The starting design is a helical minibinder of 74 residues, modelled against a YCII-related domain-containing protein from a Chloroflexota bacterium.

Target sequence: MAKFLFLMLGLPGQPNAGDEQTQAYNRAWGEYMGSLAERGALESGTPLEPVAKAVSSGSVSDAKLGTPDIYGYMVVNAASLADATAIAREAPHIALGGSTIVRPCIELRR

Starting binder sequence: GREREREREREIKELEEAIEEVKKIAKKLVKRKDPGALEKILKILRELVKLAVDLNSIQLMWRALKIIVYIKKN

Computed backbone of the complex, before any changes:
Amino acid sequence: MAKFLFLMLGLPGQPNAGDEQTQAYNRAWGEYMGSLAERGALESGTPLEPVAKAVSSGSVSDAKLGTPDIYGYMVVNAASLADATAIAREAPHIALGGSTIVRPCIELRR
Amino acid sequence: GREREREREREIKELEEAIEEVKKIAKKLVKRKDPGALEKILKILRELVKLAVDLNSIQLMWRALKIIVYIKKN
């Protein structure tokens, strides 16, 4: 098994609490994440707050999150990049116009 | 409303306590390597994830998810 970074990107409509469509979307995310965890595919992850800082040798400033915004990350265990991208395609935000960058983690050997 | 929000706060506290209890049990069961009991705990954890989502508690959702990850890694 190898590890893959998922950067969840997109313009998810900001969910309104109590909206039935928002509740269904959130349940789909819970089912997706729970299934990944139960399969041993979920290594780690967390949603991210919208605030960010950019740090360089000469400055610290507020960062724009870019376009599209990054709102979460995961590290996923999969046998190949193809398997990882199949997993990423299943996420609920994809059908709504969101996207995920899937990038292999370097396997560190010592 | 306010009554709705108080009910949600009670439900979140109850869910937090349930997750913590299940975490303790899961740690014990992983050490004993009891696959039948671990399967039952995984089912309970999936329900706790669903409840956390229904309560709009992303923190509790992730706490339950992390216990599942722990079980699968050990």
């Amino acid at each position: 098994m190898a590890k893959f970074l998922f950067l969840m990107l997109g313009l998810p409509g900001q969910p309104n609490a109590g909206d039935e469509q928002t509740q269904a979307y959130n349940r789909a995310w819970g089912e997706y994440m729970g299934s990944l965890a139960e399969r041993g595919a979920l290594e780690s992850g967390t949603p991210l707050e919208p605030v960010a800082k950019a740090v360089s040798s000469g400055s610290v400033s507020d960062a724009k999150l870019g376009t599209p915004d990054i709102y979460g990350y995961m590290v996923v265990n999969a046998a190949s990049l193809a398997d990882a991208t199949a997993i990423a395609r299943e996420a609920p935000h994809i059908a709504l116009g969101g996207s995920t960058i899937v990038r292999p983690c370097i396997e560190l050997r010592r | 409303g306010r009554e709705r929000e108080r009910e949600r706060e009670r439900e979140i506290k109850e869910l937090e306590e349930a997750i913590e209890e299940v975490k303790k049990i899961a740690k014990k069961l992983v050490k004993r390597k009891d696959p039948g009991a671990l399967e039952k705990i995984l089912k309970i954890l999936r329900e706790l994830v669903k409840l956390a989502v229904d309560l709009n508690s992303i923190q509790l959702m992730w706490r339950a998810l992390k216990i599942i990850v722990y079980i699968k890694k050990n």

The binder lays its second and third helices against a target helix and the adjoining loop and strand. Along the second helix, Arg46, Lys50 and Asp54 form salt bridges with the target, while Val49 and Val53 rest on its surface. The third helix presents Ile58, Trp62, Leu65, Ile68 and Val69 to a largely nonpolar patch that includes target Met33, Ala37, Leu42 and Pro47, and it ends with polar contacts from Lys72 and Lys73.

All structures and outcomes here are computed predictions, with no affinity measurements behind them. Each variant is made from, and compared with, the best design so far, called the reference. Mutations always refer to the binder.

## Variant 1: position 42

Leu42Ile alters a second-helix residue that only grazes target Glu38. Predicted binding is greatly improved, and the variant becomes the reference. Isoleucine settles against Glu38, probably because branching nearer the backbone places its nonpolar bulk where it can meet the glutamate's aliphatic stem.

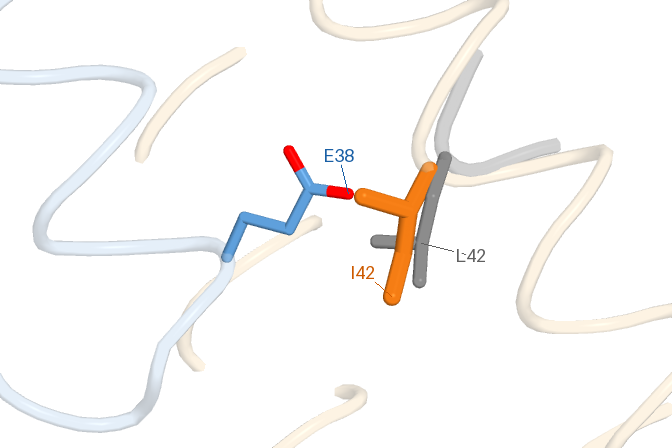
Leu42Ile beside target Glu38, with the old side chain gray, the new one orange and target residues blue, as in all close-ups. The close-ups each come from a single predicted structure, whose polar contacts are dashed; the text follows the consensus of the predictions, so the two can differ.

## Variant 2: positions 42, 50, 54 and 58

Ile42His/Lys50Arg/Asp54Trp/Ile58Lys replaces nonpolar contacts with target Glu38 (from Ile42) and Pro47 (from Ile58), and salt bridges to target Glu31 (from Lys50) and Arg27 (from Asp54). The variant ranks far lower and is set aside. Arg50 preserves its bridge, but His42 and Lys58 hardly reach their partners, and Trp54 gives up Arg27 for a glancing contact with target Gln23. Any of these losses could contribute.

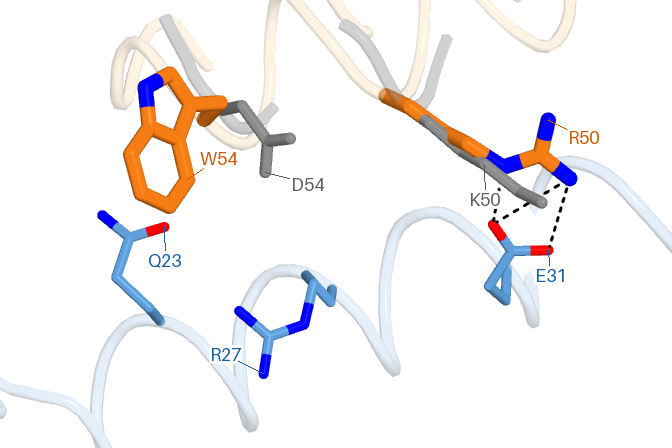
Lys50Arg and Asp54Trp with target Gln23, Arg27 and Glu31.

## Variant 3: position 42

Ile42Ala shortens the side chain that lies against target Glu38. This variant is predicted to bind much worse, so isoleucine stays. Alanine makes no lasting contact with the target, supporting the idea that this position needs enough nonpolar bulk, suitably shaped, to reach Glu38.

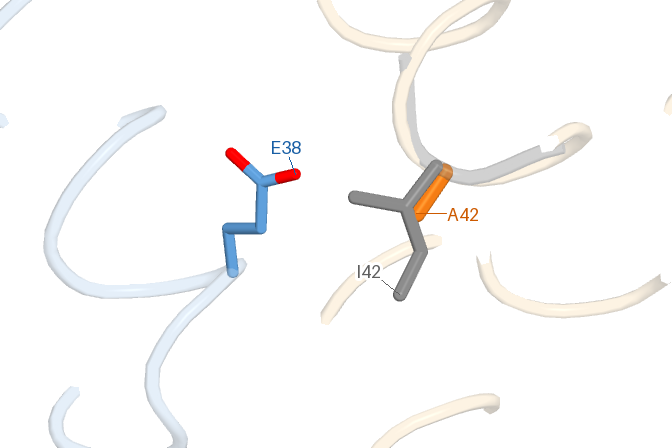
Ile42Ala with target Glu38.

## Variant 4: positions 62, 65, 72 and 73

Trp62Lys/Leu65Arg/Lys72Tyr/Lys73His remodels the third helix. In the reference, Trp62 covers target Met33, Leu42 and Gly45 to Pro47, and Leu65 also meets Met33. Lys72 lies along target Glu38 and Gly40, hydrogen bonding to the Glu38 backbone, while Lys73 pairs with target Glu43.

The variant underperforms severely in silico and is discarded. It cannot be placed reliably on the target, so its contacts are unknown. The cost of burying charges against the nonpolar patch is a plausible cause, though no mutation is isolated.

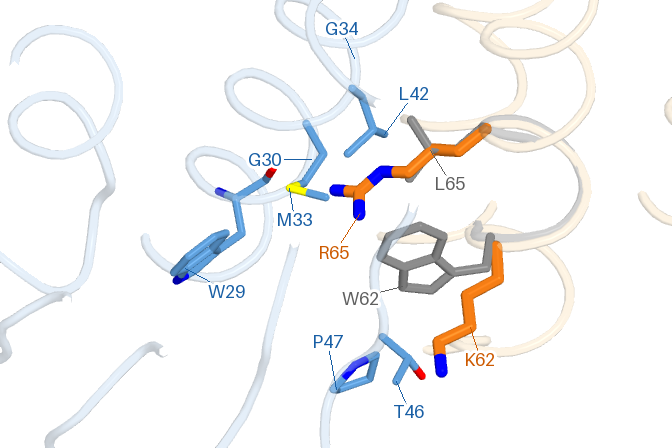
Trp62Lys and Leu65Arg, laid onto the reference pose, with target residues including Met33, Leu42 and Pro47.

## Variant 5: positions 42, 53, 54 and 65

Ile42Val/Val53Ile/Asp54Glu/Leu65Val makes conservative exchanges at residues that touch, respectively, target Glu38, Asn26 and Arg27, Arg27, and Met33. The result is a far poorer predicted binder and is not kept. Val42 and Glu54 retain the old contacts, but Ile53 loses Arg27, and Val65 only brushes target Met33, Ala37 and Leu42. With the chemistry conserved throughout, side-chain size and shape are the likely issue.

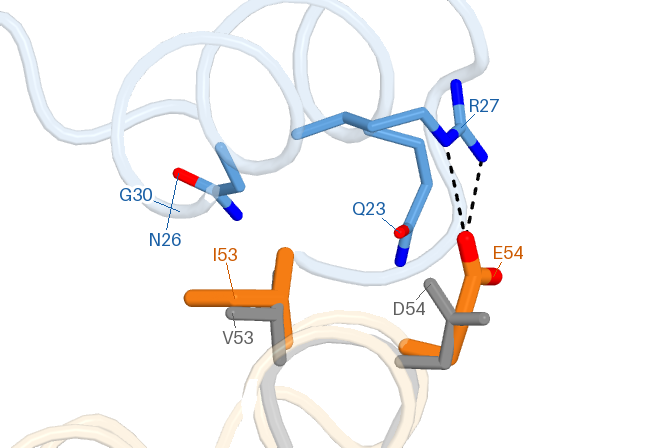
Val53Ile and Asp54Glu with target Gln23, Asn26, Arg27 and Gly30.

## Variant 6: positions 50 and 62

Lys50Leu/Trp62Met removes the lysine's salt bridge to target Glu31 and the tryptophan's broad coverage from target Met33 to Pro47. The variant outperforms the reference in silico and takes its place. Leu50 rests on target Gly30 and Glu31, Met62 skims target Gly45 to Pro47, and binder Arg46 now also lies against target Glu38. A closer fit of the second helix may account for the gain, but the mutations cannot be credited separately.

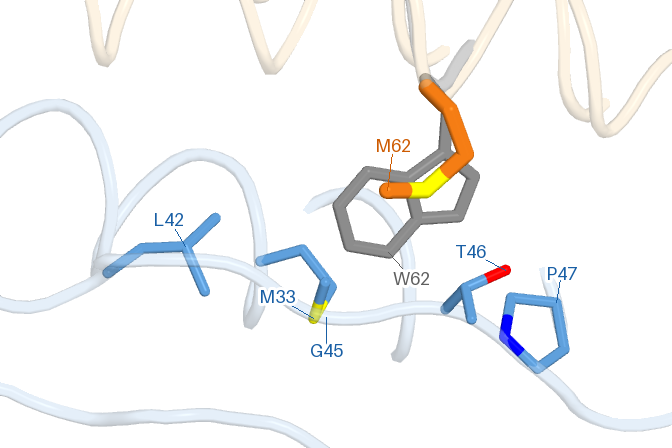
Trp62Met with target Met33, Leu42, Gly45, Thr46 and Pro47.

## Variant 7: positions 17, 53, 56 and 66

In Glu17Lys/Val53Ala/Asn56Leu/Lys66Asp, only Val53 starts with steady contacts, to target Asn26 and Arg27. The variant is a better predicted binder, and all four mutations are carried forward.

Ala53 keeps both contacts, while Leu56, in the loop between the second and third helices, reaches target Asp19, Thr22 and Gln23. Lys17 and Asp66 stay out of the interface. Elsewhere, binder Arg8 forms a salt bridge with target Asp19, Asp54 gains a backbone hydrogen bond to target Gln23, and Met61 meets target Asn26, although Leu50 leaves target Gly30. The smaller alanine may let this end of the binder approach closely enough for the leucine to extend the interface, though neither is tested alone.

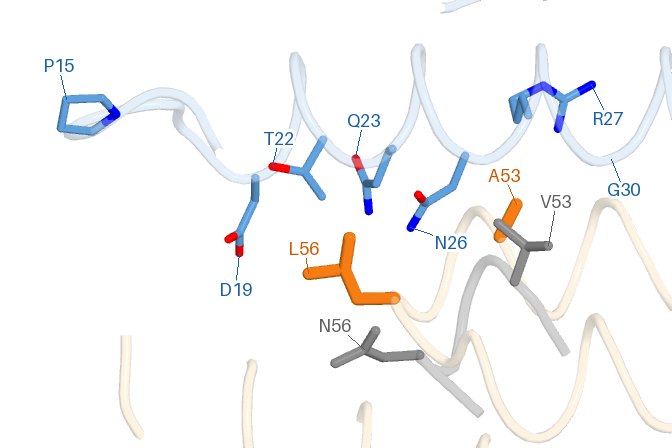
Val53Ala and Asn56Leu with target residues including Asp19, Thr22, Gln23, Asn26 and Arg27.

## Variant 8: positions 46 and 54

Arg46His/Asp54Phe changes two charged residues. Arg46 bridges target Glu31 and Glu38 while lying across Gly34 and Ser35, and Asp54 pairs with target Arg27 besides its backbone bond to Gln23. Predicted binding is reduced, and the reference stands. His46 touches Gly34 and hydrogen bonds to Glu38, and Phe54 leans on Gln23 with the backbone bond intact. The salt bridges at both positions are gone, however, and the new contacts apparently do not compensate.

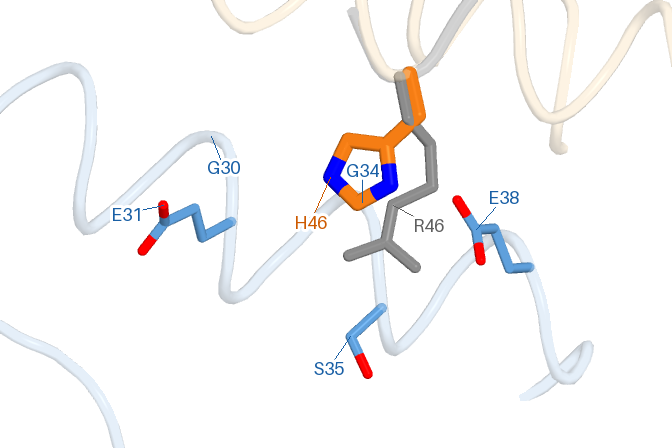
Arg46His with target Gly30, Glu31, Gly34, Ser35 and Glu38.

## Variant 9: position 62

Met62Gly deletes a side chain that, in the current reference, touches target Met33 and Pro47. Predicted binding is essentially unchanged, and methionine is retained. Glycine has no persistent target contact, which suggests that the methionine adds little despite facing the nonpolar patch.

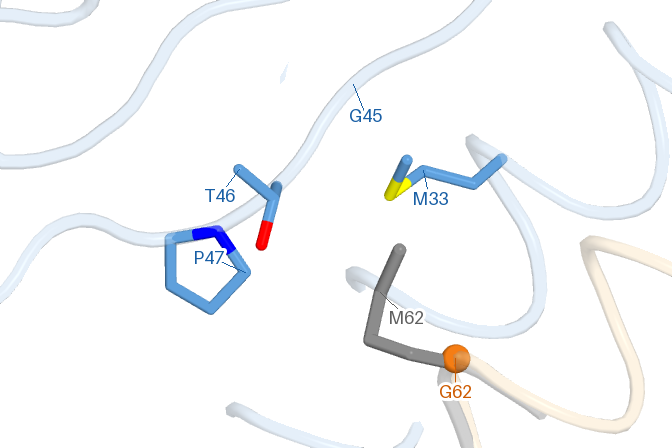
Met62Gly with target Met33, Gly45, Thr46 and Pro47.

## Variant 10: positions 46 and 53

Arg46Tyr/Ala53Leu replaces the arginine spanning target Glu31 and Glu38 and the alanine seated against target Asn26 and Arg27. The variant falls far below the reference in the ranking and is dropped. Tyr46 lies on target Glu31 and Gly34 without forming salt bridges, and Leu53 adds a contact with target Gly30. Binder Arg8 and Lys43 lose their bridges to target Asp19 and Glu38, respectively, and the bond from Asp54 to target Gln23 disappears. Lost charge pairing and crowding at position 53 could both be responsible.

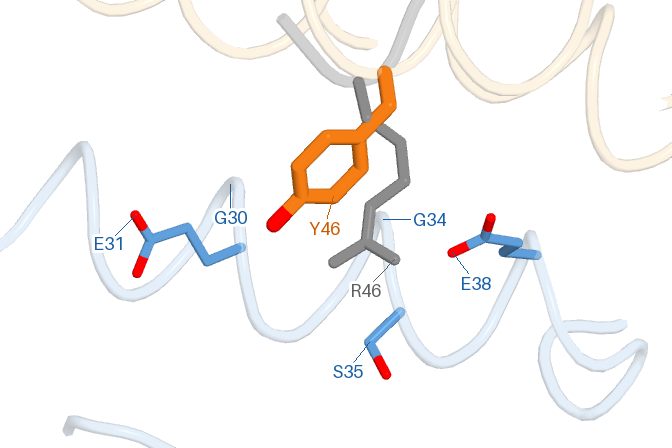
Arg46Tyr with target Gly30, Glu31, Gly34, Ser35 and Glu38.

## Variant 11: positions 43, 46, 49 and 54

Lys43Met/Arg46Lys/Val49Ala/Asp54Gln alters the salt bridges from Lys43 to target Glu38, from Arg46 to target Glu31 and Glu38, and from Asp54 to target Arg27, along with Val49's contact with target Gly30. The variant is predicted to bind worse and is not adopted. Lys46 pairs with Glu38 alone, Met43 and Ala49 leave the interface, and Gln54 keeps only the backbone bond to target Gln23. Binder Leu50 and Met61 move onto Gly30, the latter leaving target Asn26. A thinner charge network is a likely contributor.

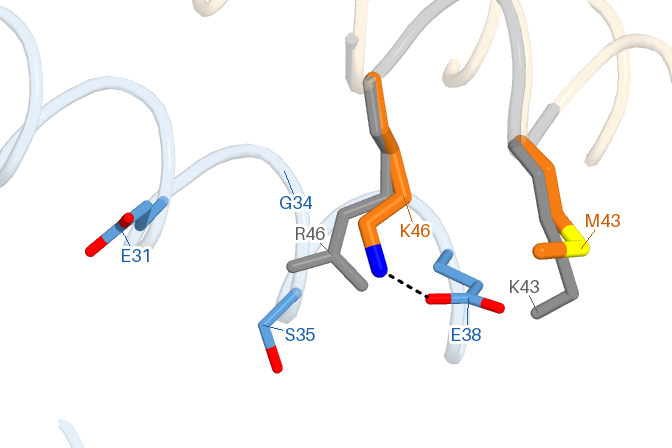
Arg46Lys and Lys43Met with target Glu31, Gly34, Ser35 and Glu38.

## Variant 12: position 53

Ala53His puts a ring in place of the methyl group that meets target Asn26 and Arg27. Predicted binding is sharply reduced, and alanine remains. His53 hydrogen bonds to the Asn26 backbone and touches target Gly30, but binder Arg8 and Leu56 both lose target Asp19, and Asp54 loses its bond to target Gln23. As with leucine here, a larger side chain seems to wedge this end of the interface open.

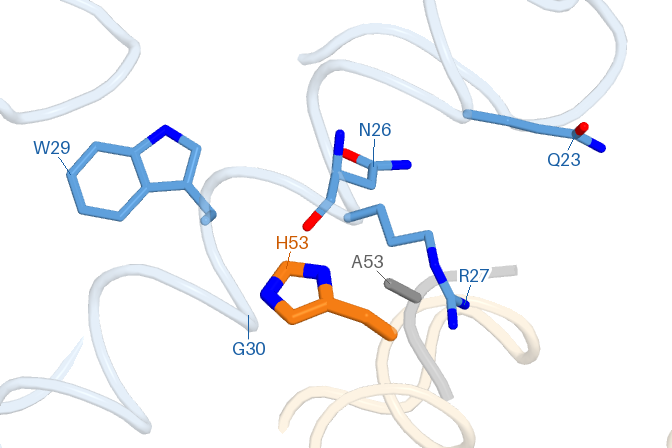
Ala53His with target Gln23, Asn26, Arg27, Trp29 and Gly30.

## Variant 13: position 65

Leu65His exchanges the third-helix leucine that sits against target Met33. The variant ranks much lower and is rejected. No dependable binding arrangement emerges, so there are no new contacts to interpret. A rigid, polar ring probably suits this nonpolar site poorly. Together with the arginine and valine variants, this suggests that both leucine's hydrophobicity and its reach matter.

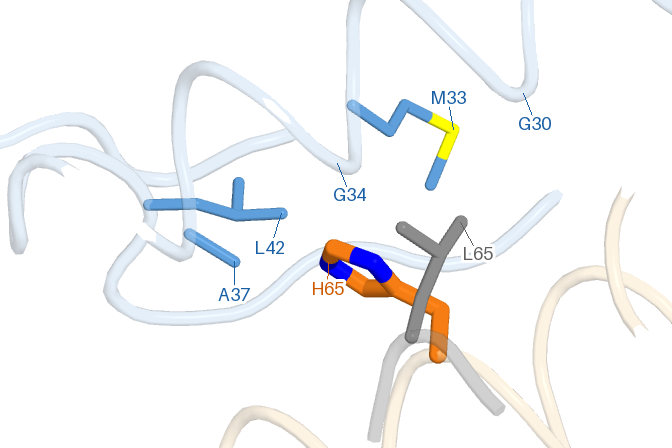
Leu65His with target Gly30, Met33, Gly34, Ala37 and Leu42.

## Variant 14: position 73

Lys73Met neutralizes a residue that lies against target Glu43, forming a salt bridge with it and a hydrogen bond to its backbone. The variant ranks about level with the reference, which is kept. Methionine makes only faint contact with Glu43. The lysine's bonds, near the end of the chain, may be too exposed to water to contribute much.

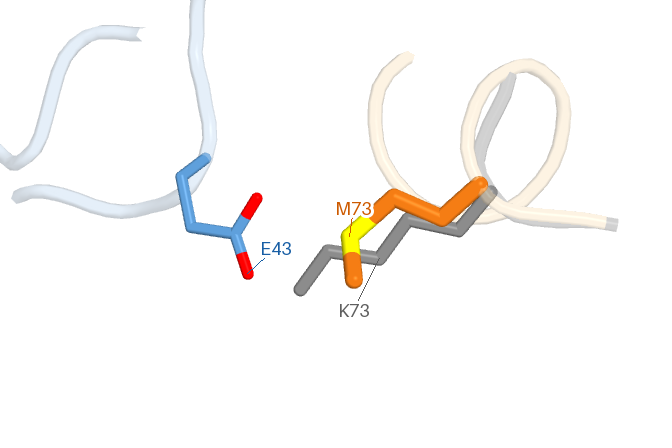
Lys73Met with target Glu43.

## Variant 15: position 50

Leu50Gln introduces a polar side chain where leucine now rests on target Arg27 and Glu31. There is no appreciable change in predicted binding, and leucine stays. Gln50 keeps the Arg27 contact and hydrogen bonds to its backbone, perhaps offsetting the loss of Glu31.

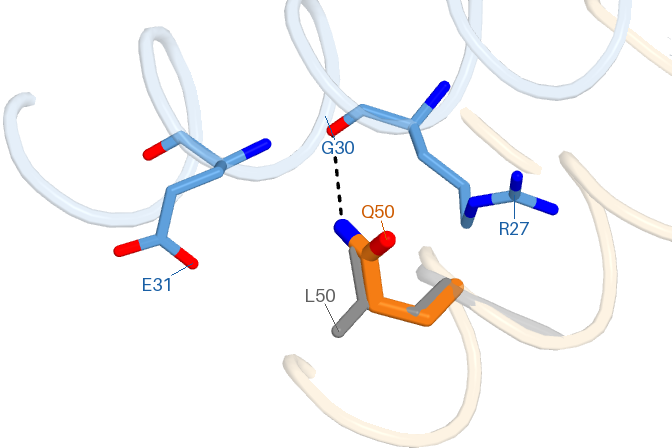
Leu50Gln with target Arg27, Gly30 and Glu31.

## Variant 16: position 72

Lys72Ala truncates the lysine that runs along target Glu38 and Gly40 and bonds to the Glu38 backbone. The two designs perform comparably in silico, so the reference is unchanged. Ala72 just grazes target Ala37 and Gly40. Binder Lys43 also loses its bridge to Glu38, and Arg46 its close packing there, suggesting that these particular contacts are dispensable.

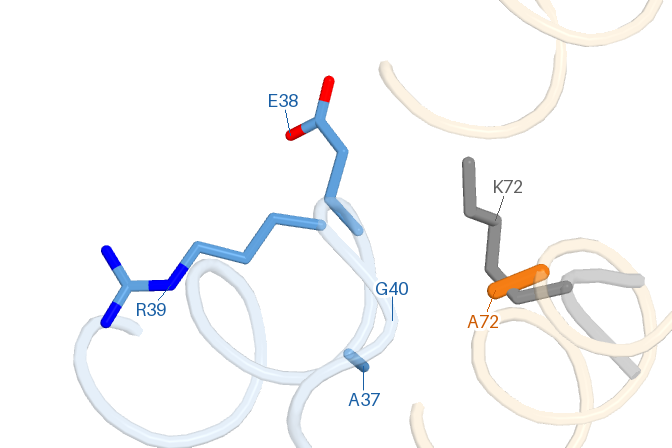
Lys72Ala with target Ala37, Glu38, Arg39 and Gly40.

## Variant 17: positions 46, 54, 69 and 73

Arg46Gly/Asp54Leu/Val69Ile/Lys73Pro removes the salt bridges from Arg46 to target Glu31 and Glu38, from Asp54 to target Arg27 and from Lys73 to target Glu43, and enlarges the valine touching target Leu42. This is a much poorer predicted binder, and it is abandoned. Its position on the target is too uncertain for contacts to be assigned. Lost charge pairs may combine with the tendency of glycine and proline to destabilize helices.

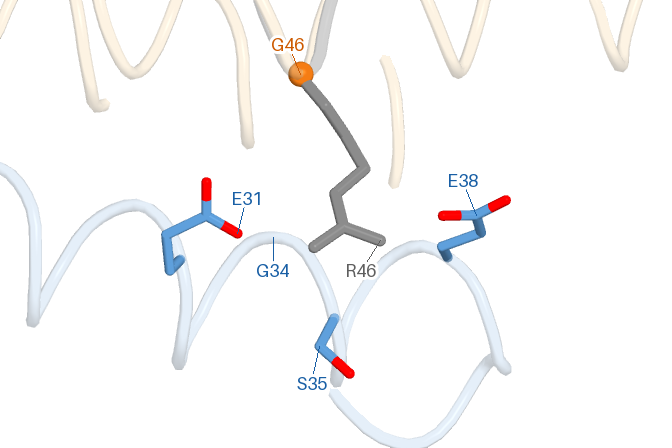
Arg46Gly, laid onto the reference pose, with target Glu31, Gly34, Ser35 and Glu38.

## Variant 18: positions 35 and 44

Pro35Lys/Ile44Thr changes two second-helix residues that have no regular contact with the target. Predicted binding holds steady, and neither mutation is carried forward. The new residues also remain outside the interface, which probably explains the indifference.

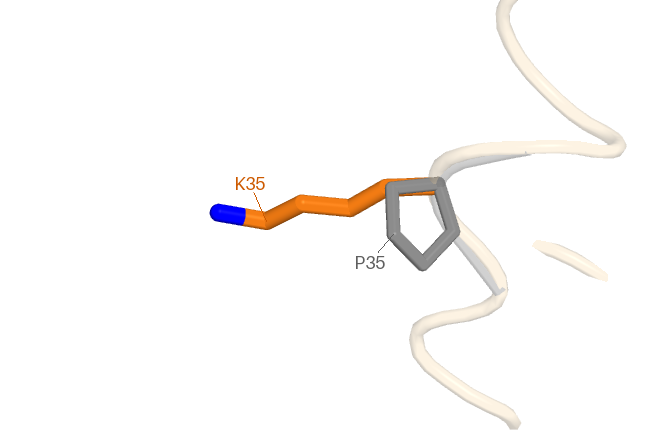
Pro35Lys, with no target residue close enough to be drawn.

## Variant 19: position 68

Ile68Tyr enlarges a third-helix residue that rests on target Ala37. The variant underperforms in silico, so isoleucine is kept. Tyr68 spreads over target Gly34, Ala37 and Glu38, hydrogen bonding to the last, and binder Lys72 gains a salt bridge to Glu38. However, binder Ile42 and Lys43 lose their contacts with that glutamate, and Arg46 loses its bridge to target Glu31. The tyrosine appears to compete for space that the second helix uses more productively.

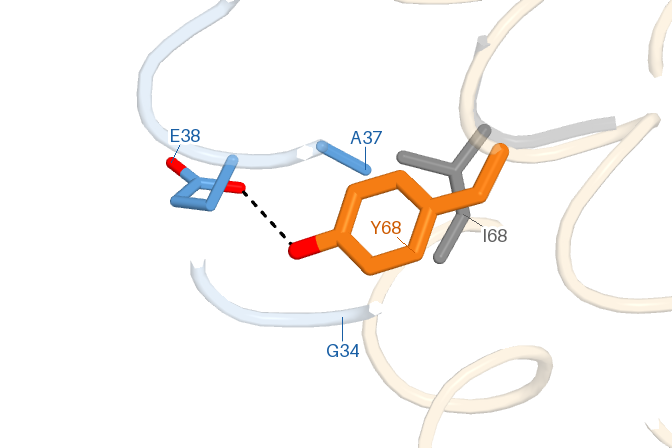
Ile68Tyr with target Gly34, Ala37 and Glu38.

## The final design and what the target favors

The best design is variant 7, which carries Glu17Lys/Leu42Ile/Lys50Leu/Val53Ala/Asn56Leu/Trp62Met/Lys66Asp. It is predicted to bind far better than the starting design, and its interface is modelled with confidence.

Final binder sequence: GREREREREREIKELEKAIEEVKKIAKKLVKRKDPGALEKIIKILRELVLLAADLLSIQLMMRALDIIVYIKKN

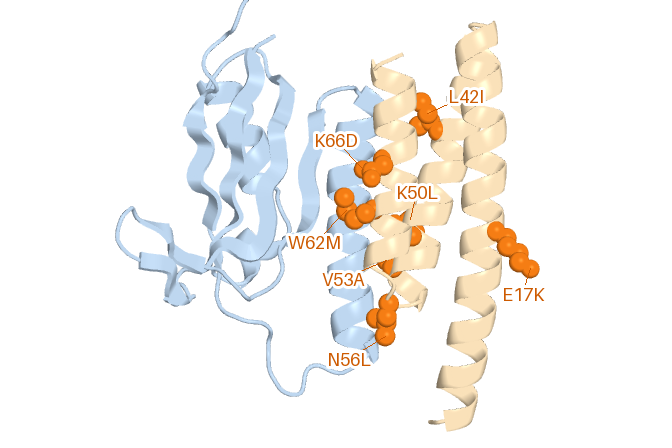
The final complex, with the target pale blue, the binder pale orange and side chains that differ from the start shown as orange spheres.

The predictions favor a close, shape-matched fit along the target helix from Asp19 to Glu38. Single mutations give the firmest evidence: binder position 42 prefers isoleucine against target Glu38, position 53 a small residue against target Asn26 and Arg27, and position 65 leucine against target Met33. At position 68, isoleucine suits target Ala37 better than tyrosine does.

Combined mutations support, less directly, an arginine at binder position 46 spanning target Glu31 and Glu38, an aspartate at 54 facing target Arg27, and a leucine at 56 reaching target Asp19, Thr22 and Gln23. Binder positions 50, 62, 72 and 73 each tolerate a substantial change and appear to offer more freedom.

The changes to avoid, according to the predictions, are shrinking position 42 to alanine, adding bulk at 53 or 68, placing a polar or charged group at 65, and stripping the salt bridges from 46 and 54. A new hydrogen bond is unlikely to help if the side chain that makes it displaces its neighbours from the target.